# Changing a minibinder against an Emiliania huxleyi thioredoxin domain-containing protein

Target sequence: EAIRGKIVGIYFSAAWCKPCHRFSPVLSKLRAAHEEDFVVVFVSNDRSEAEMKRFSDGKGFLRVPFTSRRRQWLHHRLAVNMVPTLVIVDGSTGEVLTSWGRAAVLRNPEGCVESWK

Starting binder, 67 residues: GPELKEPMSDEEWEAFLESITPPPLRIAYDKALAEGDLEKAYKIAPEMRKDPHFRKGFLKFLEMIAQ

Predicted complex (target, then binder):
Amino acid sequence: EAIRGKIVGIYFSAAWCKPCHRFSPVLSKLRAAHEEDFVVVFVSNDRSEAEMKRFSDGKGFLRVPFTSRRRQWLHHRLAVNMVPTLVIVDGSTGEVLTSWGRAAVLRNPEGCVESWK
Amino acid sequence: GPELKEPMSDEEWEAFLESITPPPLRIAYDKALAEGDLEKAYKIAPEMRKDPHFRKGFLKFLEMIAQ
């Protein structure tokens, strides 16, 4: 329900990562502006659950649970080896639309979500 | 924000992943990662992600964790 028919941003990030602190508020604002058609799933690279929660609380992201092996699976299958990384997925087909979602957001914050539809 | 649900045990999850990833591509990708050969892994990943079984399973994975 939360994913169906939406553009999905799979966001790899962490509290220890300085560029992540600069990008996360931008992404959170984008998510809030596009609640009907854009959802963010946060995949934490934090070293503790407390850091993960503190870093992501209030931003409107869904979170993969800290203890989940699915966090590492997502890194491997999407070929993500650094943070911050934003992978854009079509929530209707499962197709990866771009692995350069962060650059797209920064370059075209007002049009990027529409461009992925 | 709310945490995604995890309705499966780790064992069930591994079986699910095996069922949706073509064995040759999965085996090659996992081997490249285990060897630290990121260039090879990056070449395999786009082909793996284009596979219809992978895409369908990835979408199902996302739907399960978002329930």

The target is a thioredoxin domain-containing protein from Emiliania huxleyi. The site includes a helical stretch bearing R69, R70, W73, L74, H76, R77 and L78, the strand residues I10, V41 and V89, and loops around R4, R63 and E95.

All structures and binding outcomes here are computed, not measured. The starting binder, for which no reliable pose is found, is the first best design so far.

## D to I at position 10, E to R at position 14

Binder D10 and E14 sit in helix 1, with no contacts assignable in the unsettled starting model. The changes seem to hurt predicted binding and are discarded. The mutant also lacks a reliable pose, so the comparison is uncertain, but losing two acids may be unhelpful against an arginine-rich site.

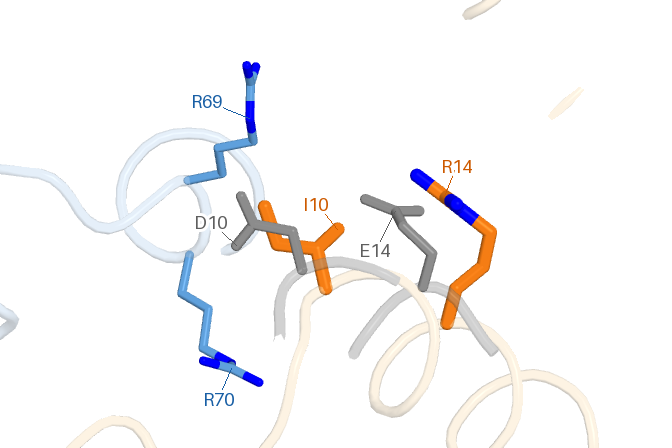
D to I at position 10 and E to R at position 14 near target R69 and R70, with old side chains gray, new ones orange and target residues blue. Here and below, any dashes link polar atoms that lie close in one sampled model; a bond that most other predictions lack is treated as absent in the text.

## D to E at position 10, E to D at position 14

The same two acids, still without assignable contacts, trade lengths. This renders the binder stickier in the prediction, and the mutant becomes the best design so far. A pose emerges in which binder E10 lies against target R69 and forms salt bridges with R69 and R70, while binder D14 has no consistent partner. Glutamate's extra reach may be what helps, though neither change is tested alone.

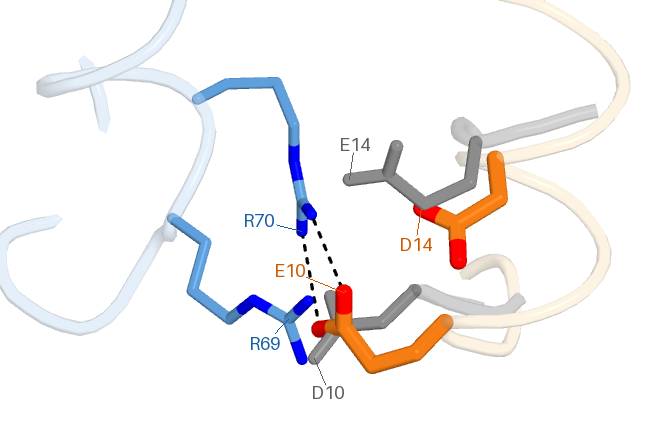
D to E at position 10 and E to D at position 14, with target R69 and R70.

## R to K at position 49, F to L at position 58

Binder R49, in helix 3, rests on target V96. Binder F58, in helix 4, covers target I10, W73, L74, L78 and V89. The mutant is dropped, with weaker predicted binding. K49 touches target L78 and V96 and hydrogen-bonds to S99 and the L78 backbone, but L58 retains only target V89. Leucine probably underfills this hydrophobic pocket.

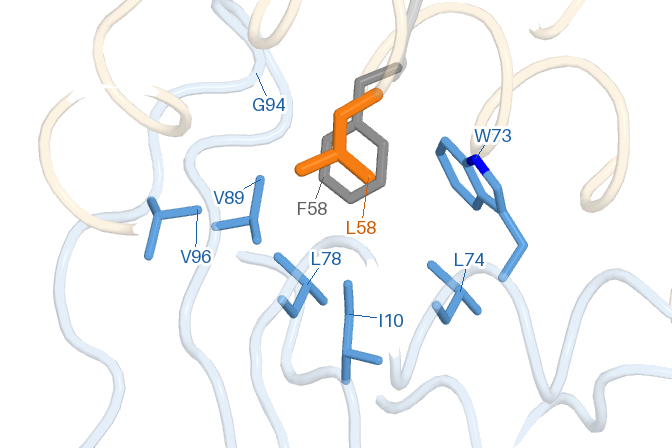
F to L at position 58, with target I10, W73, L74, L78 and V89.

## F to L at position 54

Binder F54, in helix 4, packs against target W73. The change seems to hurt predicted binding badly and is not kept. The model no longer settles on a pose, which suggests that a branched aliphatic chain cannot replace a flat ring beside the tryptophan.

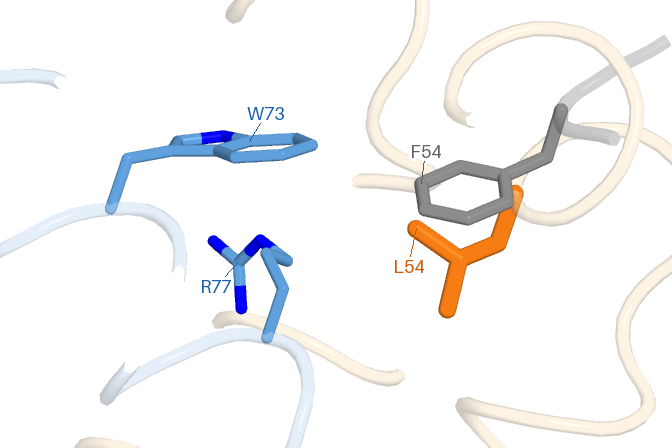
F to L at position 54, with target W73 and R77.

## A to V at position 66, Q to N at position 67

In the binder's tail, A66 contacts target V41 and L62, and Q67 grazes target L62. The changes leave the binder about as sticky in the model, so the best design so far stands. V66 now meets target I3 and L62, and N67 brushes target E1 and A2. The tail seems able to exchange one set of contacts for another.

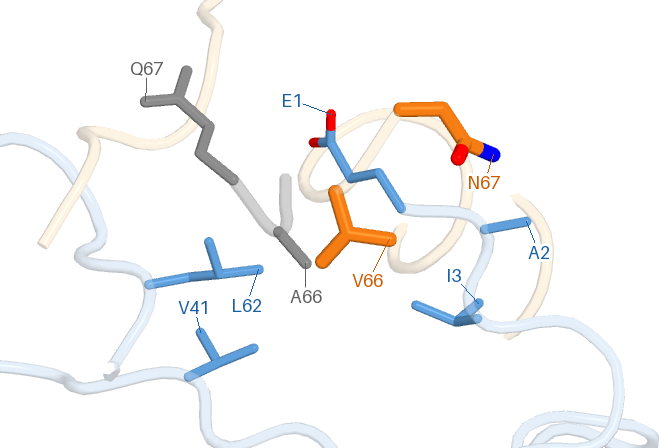
A to V at position 66 and Q to N at position 67, the old binder laid onto the new pose, with target E1, A2, I3, V41 and L62.

## A to N at position 45, I to K at position 65

Binder A45, in helix 3, lightly touches target H76 and R77, while binder I65, in helix 4, rests on target V64. This mutant is dropped, as it is expected to bind far worse. No dependable pose remains. Asparagine may crowd a close approach, or lysine may bring unwelcome charge to a nonpolar contact.

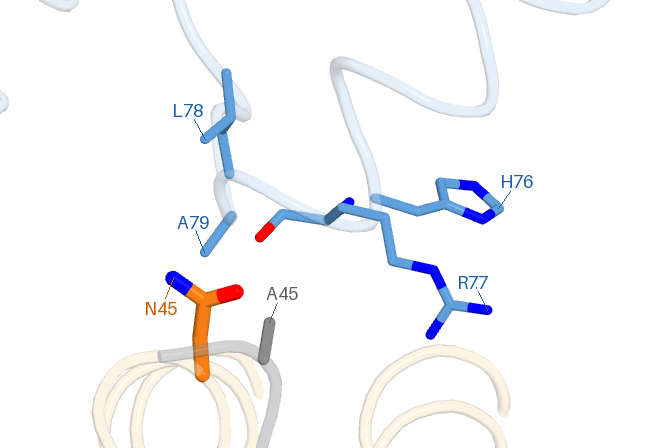
A to N at position 45, with target H76, R77, L78 and A79.

## D to N at position 14, Y to H at position 42

Binder D14 has no consistent partner, and binder Y42, in helix 3, lies against target H76, A79 and N81. The pair seems to hurt predicted binding severely and is set aside. The pose becomes uncertain. Histidine offers less surface than tyrosine, and asparagine removes a negative charge near the target's arginines; either could matter.

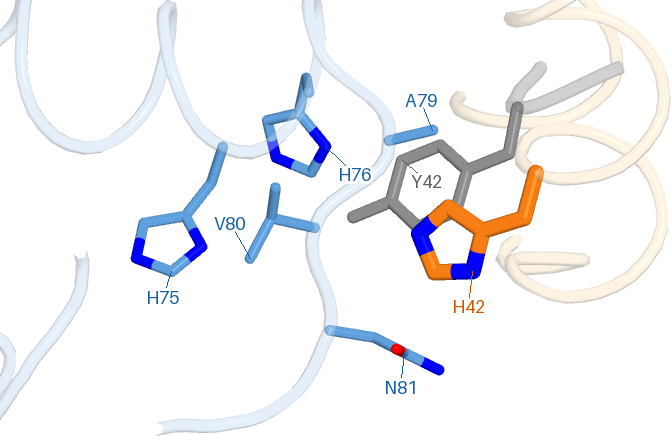
Y to H at position 42, with target H76, A79 and N81.

## L to Y at position 62, I to D at position 65

In helix 4, binder L62 contacts target I10 and binder I65 contacts target V64. The changes make the binder much less sticky in the prediction and are discarded. The mutant cannot be placed reliably. Both charges tried at position 65 accompany a lost pose, consistent with a nonpolar preference, although tyrosine may also be too bulky at 62.

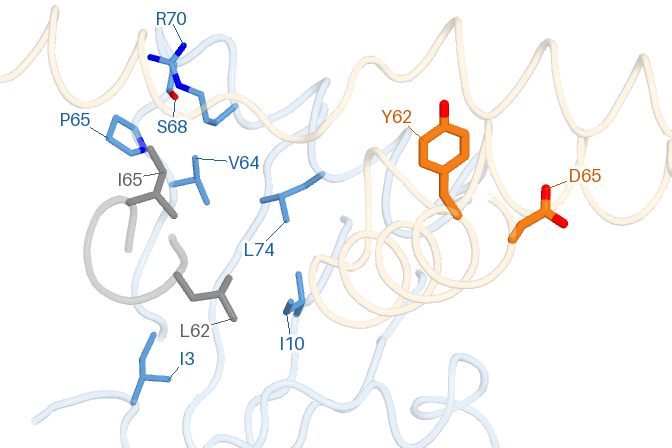
L to Y at position 62 and I to D at position 65, the mutant laid onto the earlier pose, with target I10, V64 and P65.

## Y to H at position 29, K to W at position 56

Binder Y29, in helix 2, packs against target H76 and R77, and binder K56, in helix 4, skims target T93. The mutant is predicted to bind worse and is dropped. H29 keeps both neighbors and hydrogen-bonds to target R77 and the H76 backbone, while W56 still only skims target T93. These contacts do not explain the decline.

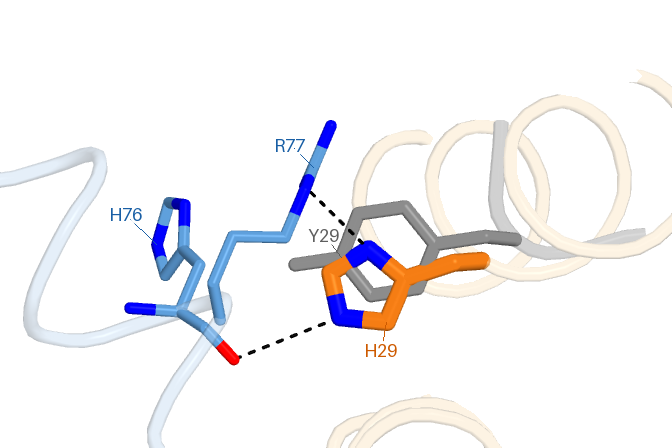
Y to H at position 29, with target H76 and R77.

## L to F at position 33, P to G at position 46

Binder L33, in helix 2, just reaches target H76, and binder P46, in helix 3, has no lasting target contact. The changes seem to help predicted binding greatly, giving a new best design so far. F33 now packs against target H76, while G46 stays off the interface. The broader ring plausibly fills a gap, but replacing proline could also let helix 3 settle differently, so the credit cannot be divided.

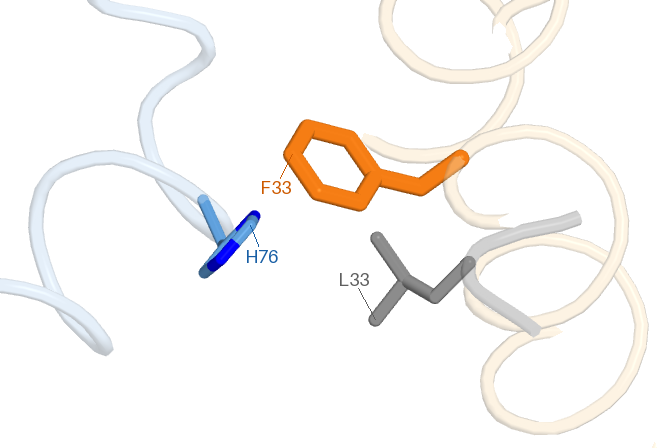
L to F at position 33, with target H76.

## G to Q at position 1, F to V at position 58

The backbone of binder G1 hydrogen-bonds to target R63, and binder F58 fills the pocket of target I10, W73, L74, L78 and V89. The modelled binder becomes much less sticky, and neither change is kept. No reliable pose survives. Valine is smaller even than the leucine tried earlier, so an underfilled pocket is a likely cause, though Q1 may contribute.

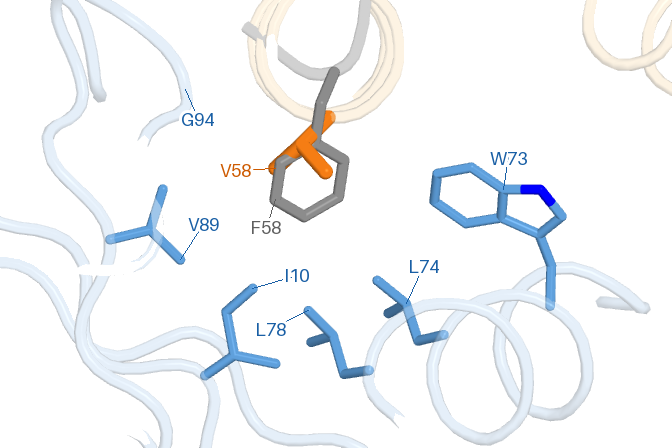
F to V at position 58, with target I10, W73, L74, L78 and V89.

## L to Q at position 4, F to W at position 61

Binder L4, in the opening loop, lies along target V41, L62, R63 and V64, with a backbone-to-backbone hydrogen bond to R63. Binder F61, in helix 4, contacts target R70, W73 and L74. The mutant is dropped for far weaker predicted binding. Its placement is unresolved. Glutamine may suit the largely nonpolar patch poorly, and tryptophan may overfill the space at 61.

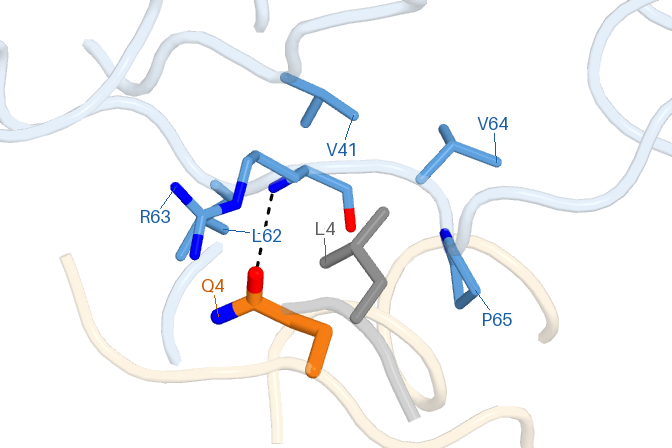
L to Q at position 4, with target V41, L62, R63 and V64.

## L to F at position 59, E to D at position 63

In helix 4, binder L59 rests on target G91, S92 and T93, and binder E63 forms a salt bridge with target R4. The changes seem to hurt computed binding and are not carried forward. F59 and D63 retain those partners. Elsewhere, binder E3 and D30 gain salt bridges to target R63 and R77, while binder R49 leaves target L78. The contacts offer no clear cause.

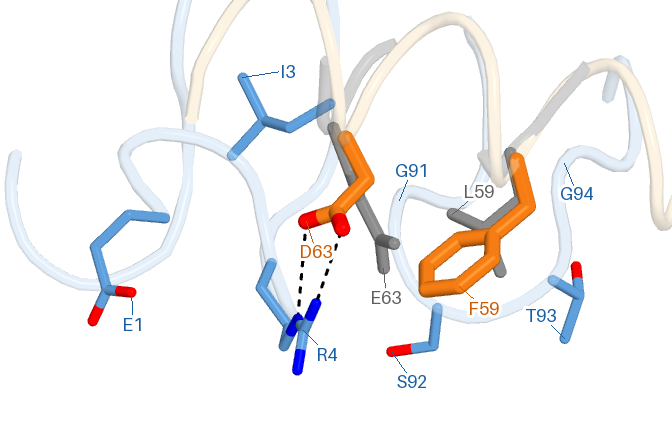
L to F at position 59 and E to D at position 63, with target R4, G91, S92 and T93.

## W to Q at position 13

Binder W13, in helix 1, lies against target R70. The change makes the binder less sticky in the model and is discarded. Q13 still touches target R70 and adds a hydrogen bond to it, and binder D14 gains a salt bridge there. However, binder E6 loses its hydrogen bond to target S68, and binder L4 its packing on target R63. A broad aromatic face probably supports the arginine better than an amide does.

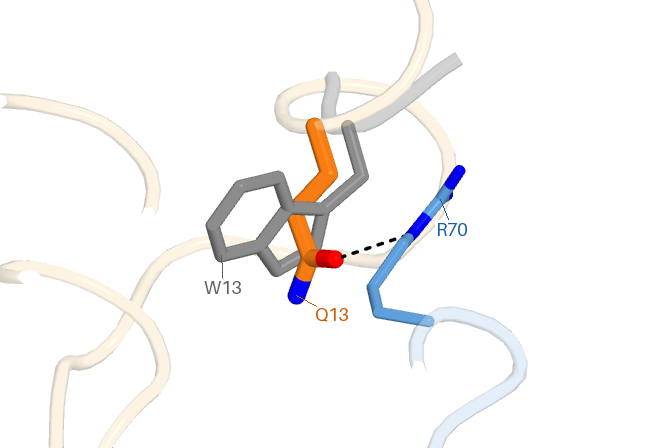
W to Q at position 13, with target R70.

## F to Y at position 58, F to G at position 61

Binder F58 occupies the hydrophobic pocket, and binder F61 adjoins it on target R70, W73 and L74. The mutant is expected to bind far worse and is dropped. The prediction yields no firm pose. Tyrosine would bring a hydroxyl into nonpolar surroundings, and glycine removes a ring and tends to loosen helices. With the earlier mutants, this suggests that both spots are selective for phenylalanine.

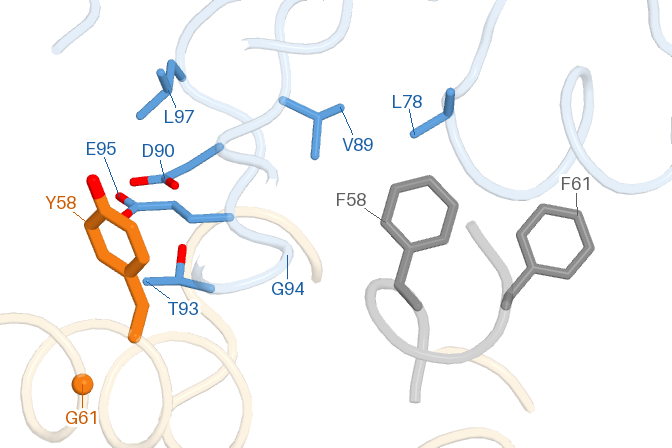
F to Y at position 58 and F to G at position 61, the mutant laid onto the earlier pose, with target L78, V89, D90 and G94.

## F to Y at position 54

Binder F54 now packs against both target W73 and R77. The change seems to help predicted binding, and the mutant becomes the best design so far. Y54 touches both residues only lightly. Binder Y42 gains contact with target H76, while binder Y29 loses it and binder R49 leaves target L78. The gain is not evident from these contacts, but alongside the leucine result it suggests that position 54 prefers an aromatic ring.

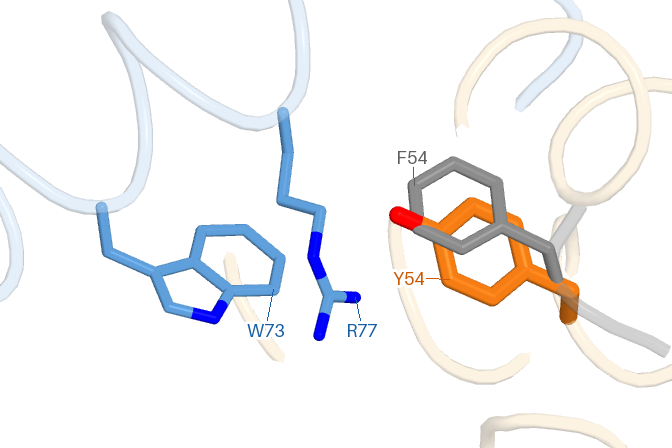
F to Y at position 54, with target W73 and R77.

## R to H at position 55

Binder R55, in helix 4, lies on target G94 and E95 and forms a salt bridge with E95. The change renders the binder far less sticky in the prediction and is not kept. The pose is no longer dependable. Histidine is shorter and mostly neutral, so it probably cannot maintain the salt bridge.

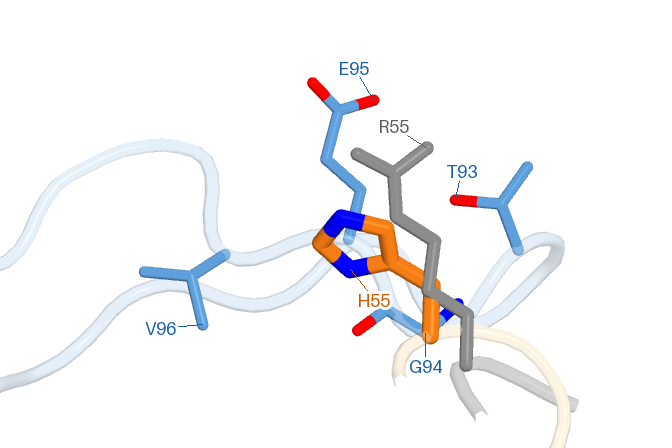
R to H at position 55, with target T93, G94, E95 and V96.

## The resulting design

The overall best design: GPELKEPMSEEEWDAFLESITPPPLRIAYDKAFAEGDLEKAYKIAGEMRKDPHYRKGFLKFLEMIAQ

It carries D to E at position 10, E to D at 14, L to F at 33, P to G at 46 and F to Y at 54. It has a confidently modelled interface and is predicted to bind far better than the starting binder.

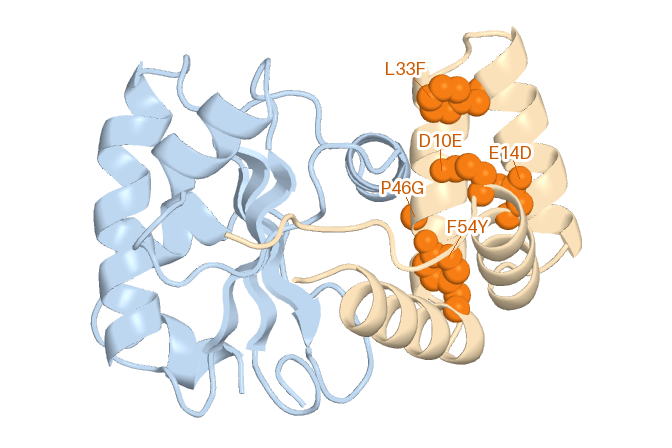
The whole final complex, with the target pale blue, the binder pale orange and side chains that differ from the start as orange spheres.

## What this target wants from a binder

The predictions favor a hydrophobic core on binder helix 4. F58 fills the pocket of target I10, W73, L74, L78 and V89, supported by binder F61, L62 and I65, with binder L4 near target R63 and P65. Mutants that shrink these side chains, enlarge them or make them polar all fare worse, though each carries two changes.

Around that core, the predictions favor aromatic rings: binder W13 on target R70, Y54 beside target W73 and R77, Y29 on target R77, and F33 and Y42 on target H76. They also favor long, complementary charges, with binder E6 at target R70, E10 at target R69 and R70, E63 at target R4, and R55 at target E95.

The clearest things to avoid, each isolated by a single change, are losing the ring at binder position 13 or 54 and replacing R55 with histidine. Extra hydrogen bonds or salt bridges do not by themselves improve predicted binding, and the binder's last two residues appear tolerant of conservative changes.